User: The target is a DUF4404 family protein from Actinomadura geliboluensis.

Target sequence: MVENFNFHGQTTFINRPVDTVIQDFQNTHSALAGQEHLAELLRLVLSSADLPDEDKEEAANVIQGVAVDLDRAEPDQAAAKTKLEMLRTGLAQAADIAGPASTILASILGALGA

Starting antibody Fv, numbered sequentially along each chain: VH: DVQLQESGPGLVKPSQSLSLTCSVTGYSITTVTFWNWIRQFPGNKLEWMGYIDDEGTIIYNPSLKNRVSITRDTSKNQFFLKLNSVTAEDTARYYCTREDGDFSYWGQGTLVTVSA VL: DIVMTQSQKFMSTSVGDRVSITCKASQNILSLLAWYQQKPGQSPKLLIYSASSRATGVPDRFTGSGSGTDFTLTINNMKSEDLADYFCQQLYSFRRTFGAGTKLELK

Expert: Every structure and shift in binding described here comes from computer prediction, not from measurement.

User: What does VL F94Q do in the first trial?

Expert: VL F94, in CDR-L3, rests against target A98, G99 and S102. With glutamine, predicted affinity is higher, and this design becomes the template, the one that further changes build on. VL Q94 only grazes target G99 and S102, and VH D53 loses its salt bridge to target R88. A flexible polar side chain may suit this spot better than a bulky ring, but the contacts do not explain the gain.

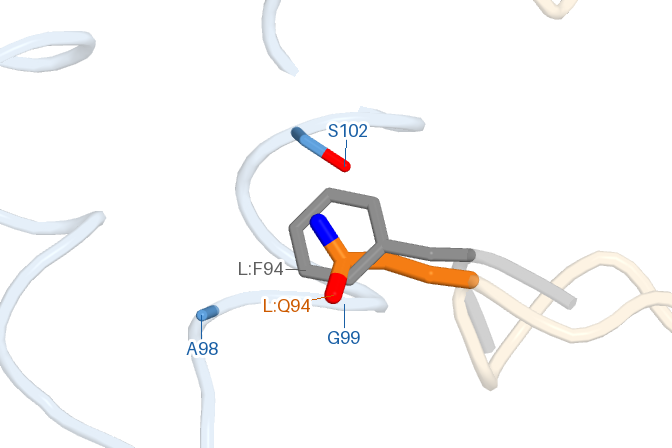
VL F94Q beside target A98, G99 and S102, with the old side chain in gray, the new one in orange and target residues in blue. These views use one predicted model apiece and draw its polar contacts as dashes; the discussion ignores those that don't recur across predictions.

User: What about VL L30I?

Expert: VL L30, in CDR-L1, only brushes target E40 and L44. Isoleucine makes a better predicted binder, so the change joins VL F94Q in the template. VL I30 now sits against target E40, and VH V32 gains contact with target A114. Isoleucine is the same size as leucine but branches nearer the backbone, which may fit this surface more closely.

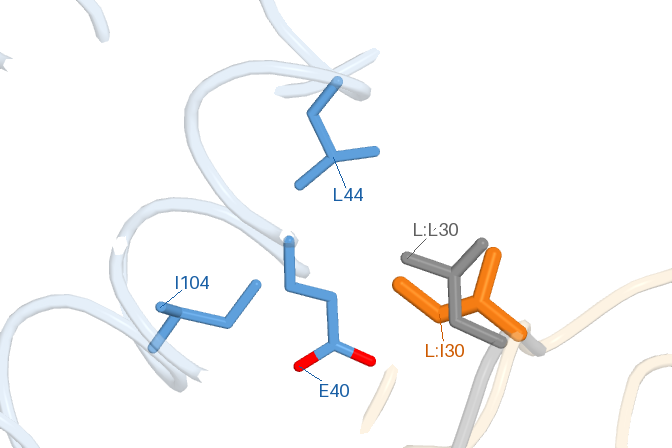
VL L30I with target E40, L44 and I104.

User: How does VH E99M fare?

Expert: VH E99, in CDR-H3, has no consistent contact with the target. Predicted affinity is lower after the change, and the template keeps glutamate. Methionine finds no steady partner either, while VH D100 gains contact with target A106 and VH V32 loses target A114. The effect is probably indirect, perhaps through the shape of the loop.

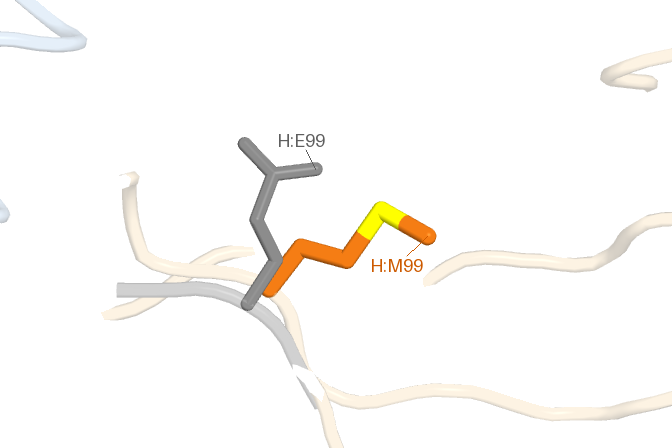
VH E99M, with no target residue near enough to show.

User: What happens with the charge reversal VH E55R?

Expert: VH E55, in CDR-H2, lies near another negative charge, target E85. Predicted affinity is about the same with arginine, so the template stands. VH R55 forms a salt bridge with target E85 and a hydrogen bond to its backbone, and VH D53 regains its bridge to target R88. However, the arginine also lies against that positively charged R88, so a new repulsion may offset the gains.

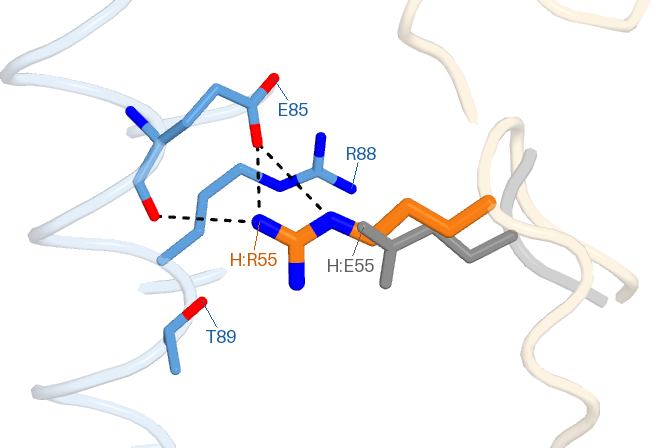
VH E55R with target E85, R88 and T89.

User: And VL Y92M?

Expert: VL Y92, in CDR-L3, leans on target P100. The methionine variant is a far poorer predicted binder and is set aside. No reliable placement on the target emerges, so its contacts cannot be described. Aromatic rings often stack well on proline, and a flexible methionine probably cannot replace that flat face.

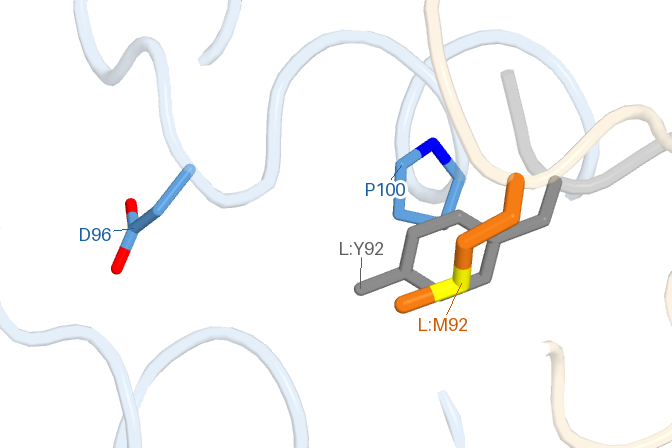
VL Y92M with target D96 and P100.

User: What does VL L91N do next door?

Expert: VL L91 touches target T103 and hydrogen-bonds to it through its own backbone. Predicted affinity is much lower with asparagine, and leucine stays. The modelled complex is too uncertain to read contacts from. Asparagine offers the same backbone groups, which suggests that the loss comes from replacing a hydrophobic side chain with a polar one.

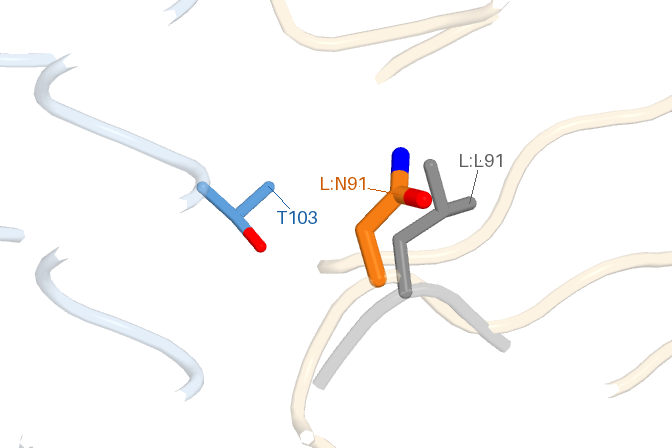
VL L91N with target T103.

User: How about VH D100L?

Expert: VH D100, in CDR-H3, shares a backbone-to-backbone hydrogen bond with target S107. Leucine leaves predicted affinity essentially unchanged and is not carried forward. It trades that bond for contact with target A106 and G110. VH F103 also reaches target G110, and VL S31 hydrogen-bonds to target E40. Against this, VH T31 loses target A114, and VH D102 loses its hydrogen bond to target H37 and its backbone bond to target S107. The gains and losses appear to cancel.

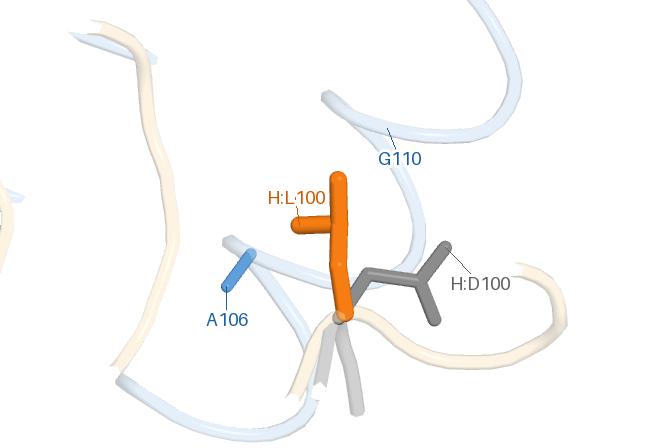
VH D100L with target A106 and G110.

User: What comes of VH I29D?

Expert: VH I29, in CDR-H1, makes no lasting contact with the target. The variant is a comparable predicted binder, and the template is kept. Aspartate does not engage the target either, but other contacts shift. VH V32, D53 and E55 pick up target R88, while VH T31 and V32 leave target A114 and VH F34 leaves target S102. This looks like a redistribution with no net benefit.

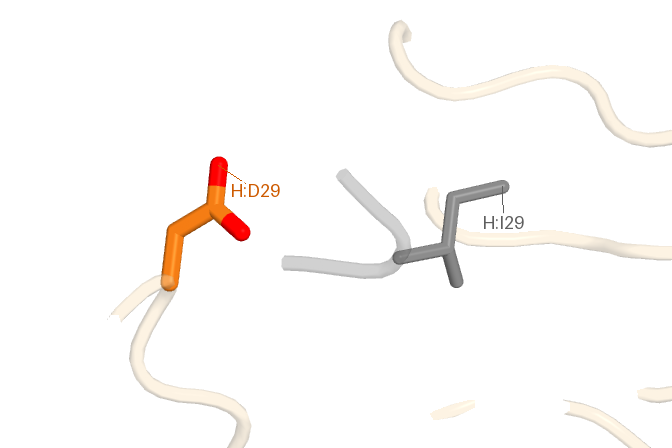
VH I29D, with the old binder overlaid on the new pose and no target residue near enough to show.

User: What about VH D102S?

Expert: VH D102, in CDR-H3, lies against target H37 and hydrogen-bonds to target H37 and S107, with a backbone bond to the latter as well. Serine gives much lower predicted affinity, so aspartate remains. VH S102 holds no steady contact, VH T31 and V32 lose target A114, and VH V32 also loses target A106. Serine is probably too short to span these polar partners, and it lacks the charge that makes aspartate a strong acceptor.

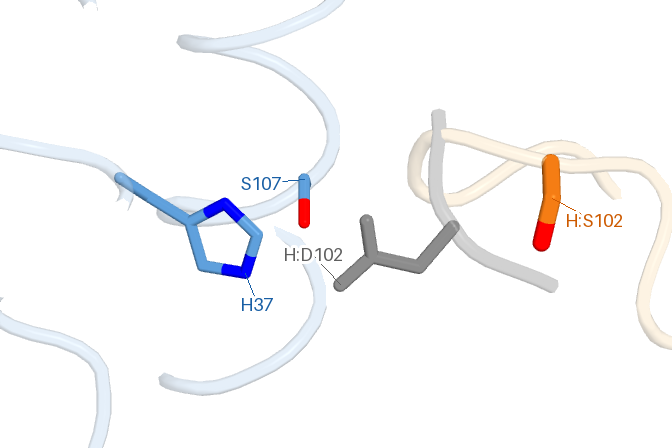
VH D102S with target H37 and S107.

User: Back in CDR-L3, what does VL L91A do?

Expert: VL L91 meets target T103 through both packing and a backbone hydrogen bond. Alanine makes a far poorer predicted binder and is dropped. Both interactions survive, yet VH V32 loses target A106 and A114, and VH D100 loses its backbone bond to target S107. Leucine's bulk may therefore help position the VH loops as well as its own.

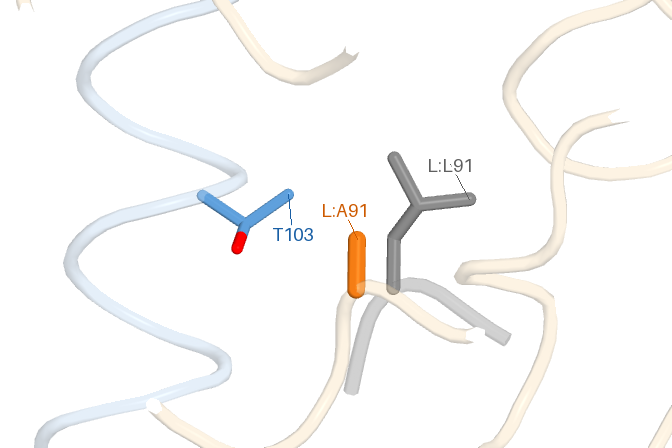
VL L91A with target T103.

User: And VL L91G?

Expert: This removes the whole side chain of the leucine beside target T103. Predicted affinity is again much lower, and the template does not change. The backbone bond persists, but the packing on target T103 goes, as do the VH T31 and V32 contacts with target A114 and the VH V32 contact with target A106. Together with asparagine and alanine, glycine suggests that this position needs hydrophobic bulk and that the hydrogen bond alone is not enough.

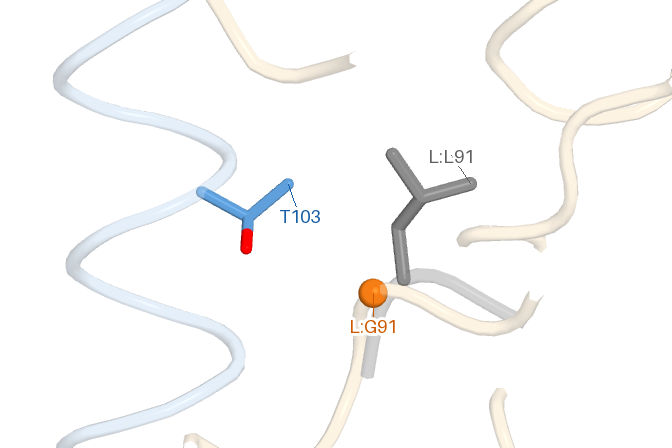
VL L91G with target T103.

User: How does VH D100Y compare with the template?

Expert: The template's VH D100 bonds to target S107, backbone to backbone. With tyrosine the design is a poorer predicted binder and is not kept. VH Y100 lies on target G110 and hydrogen-bonds to its backbone, but the original bond disappears, along with the backbone bond from VH D102 to target S107. Leucine gives these up too, so the larger ring may simply bring less compensation elsewhere.

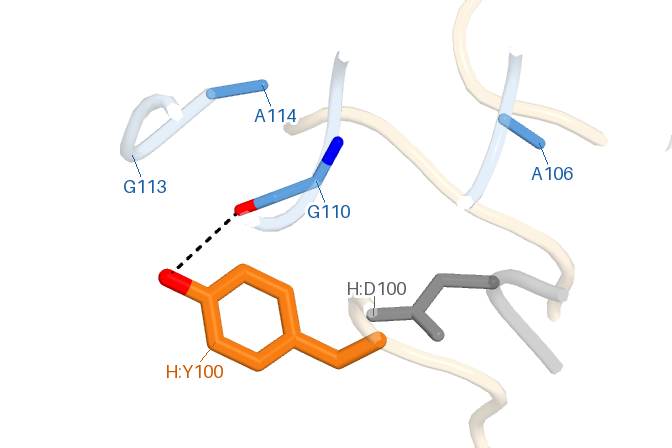
VH D100Y with target A106, G110, G113 and A114.

User: What happens with VL L32D?

Expert: VL L32, in CDR-L1, nestles against target P100, T103 and I104. Predicted affinity is far lower with aspartate, so leucine is retained. The prediction settles on no trustworthy binding arrangement. This patch is largely nonpolar, and burying a carboxylate there would probably strip away its water without supplying an opposite charge.

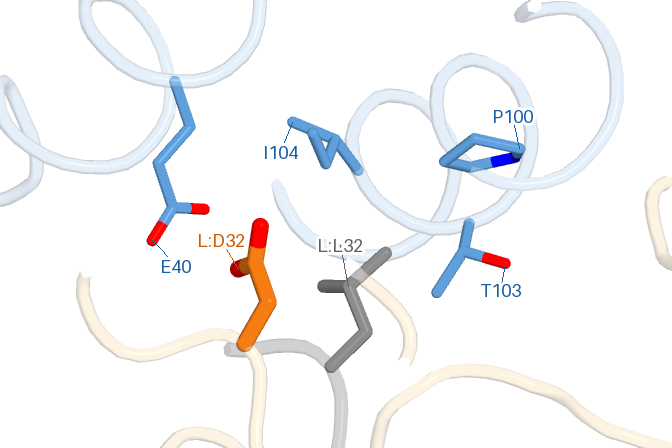
VL L32D with target E40, P100, T103 and I104.

User: What does VL I30K do?

Expert: VL I30 rests on target E40. Lysine yields a much poorer predicted binder, and the template keeps isoleucine. Despite the opposite charges, no salt bridge forms, and VL K30 merely skims target L44. VH V32 also loses target A114, and VH D102 loses a hydrogen bond to target S107. Close fit seems to matter more here than charge pairing.

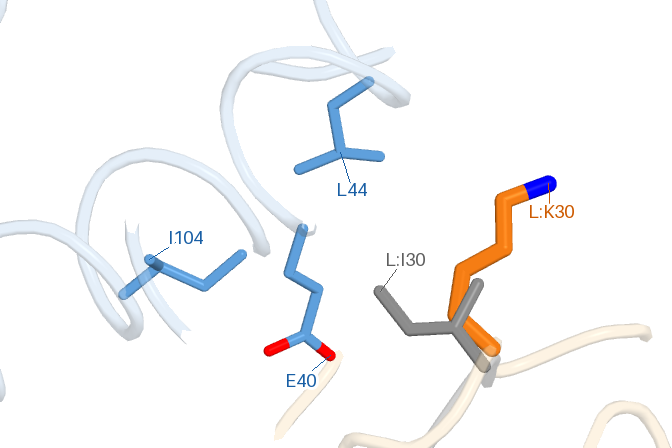
VL I30K with target E40, L44 and I104.

User: And the uncharged VL I30N?

Expert: This replaces the same isoleucine against target E40. Here too predicted affinity is much lower, and the change is discarded. VL N30 makes only glancing contact with target L44, and VL L32 slips off target T103. Set beside leucine and lysine, this suggests that isoleucine's shape and nonpolar character both count.

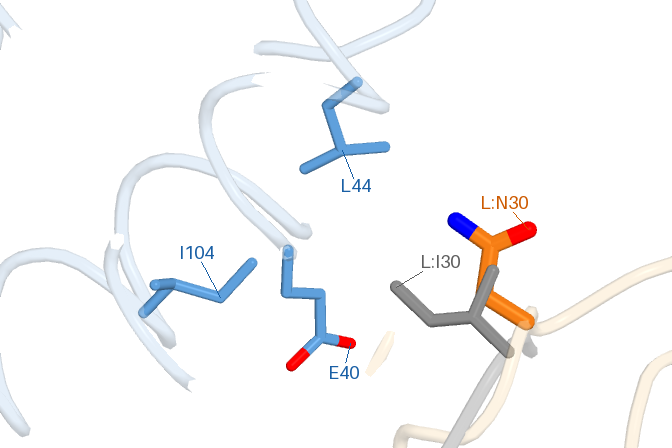
VL I30N with target E40, L44 and I104.

User: What about VL L32G?

Expert: VL L32 covers target P100, T103 and I104. The glycine variant is a far poorer predicted binder and is not adopted. The antibody is modelled in a different position, with VL G32 only just reaching target T82 and M86. Removing the side chain apparently removes an anchor for the original arrangement.

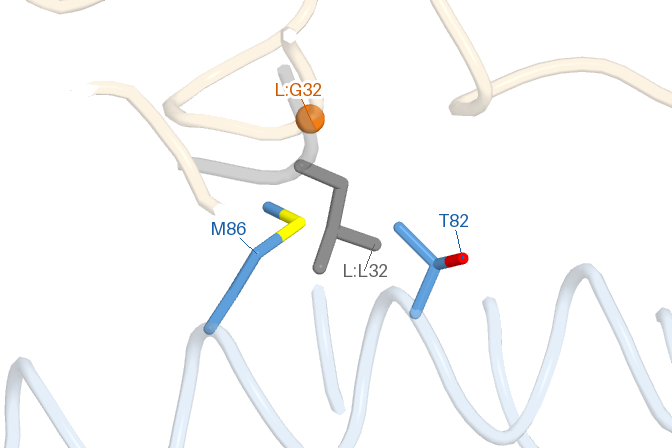
VL L32G with target T82 and M86, the old binder overlaid on the new pose.

User: How does VL L32Q fare?

Expert: Glutamine takes the place of the leucine on target P100, T103 and I104. Predicted affinity is much lower, leaving the template as it is. There is no dependable model of the new contacts. Since glutamine is neutral and close to leucine in size, the likely problem it shares with aspartate and glycine is the loss of hydrophobic packing.

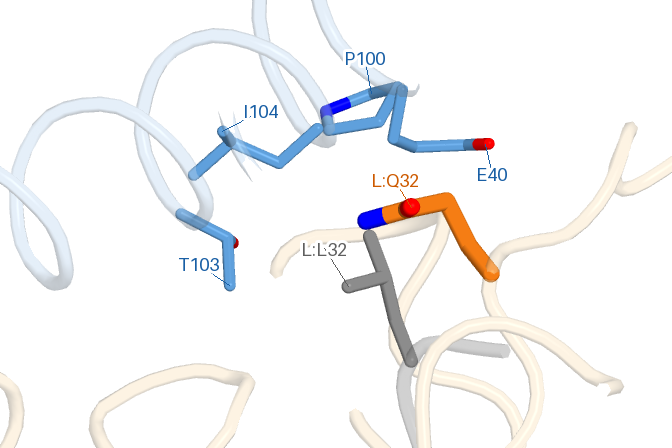
VL L32Q with target E40, P100, T103 and I104.

User: Which design is best overall, and what does this target want from a binder?

Expert: The best carries VL L30I+F94Q with VH unchanged. It is a far better predicted binder than the start, and its interface is modelled with confidence.

Final sequences: VH: DVQLQESGPGLVKPSQSLSLTCSVTGYSITTVTFWNWIRQFPGNKLEWMGYIDDEGTIIYNPSLKNRVSITRDTSKNQFFLKLNSVTAEDTARYYCTREDGDFSYWGQGTLVTVSA VL: DIVMTQSQKFMSTSVGDRVSITCKASQNIISLLAWYQQKPGQSPKLLIYSASSRATGVPDRFTGSGSGTDFTLTINNMKSEDLADYFCQQLYSQRRTFGAGTKLELK

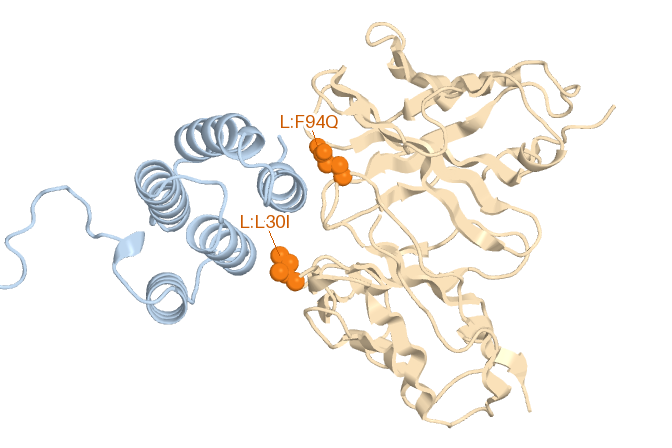
The whole final complex, with the target in pale blue, the binder in pale orange and side chains that differ from the start as orange spheres.

The predictions favor hydrophobic cover over target P100, T103 and I104, supplied by leucines at VL 32 and 91 and a tyrosine ring at VL 92. Nearby, they prefer isoleucine at VL 30 against target E40, and glutamine over phenylalanine at VL 94. In VH, they favor aspartate at 102 to hydrogen-bond with target H37 and S107, and glutamate over methionine at 99 despite its lack of steady contact.

Other contacts belong to the modelled interface but are not tested directly. VH T31, V32 and F34 together cover target S102, A106, L109 and A114, VH D54 forms a salt bridge with target R88, and VL R96 hydrogen-bonds to target T103.

VH I29D, E55R and D100L are each tolerated without predicted gain. The predictions argue against polar or charged side chains at VL 30, small or polar ones at VL 32 and 91, methionine at VL 92, serine at VH 102 and tyrosine at VH 100.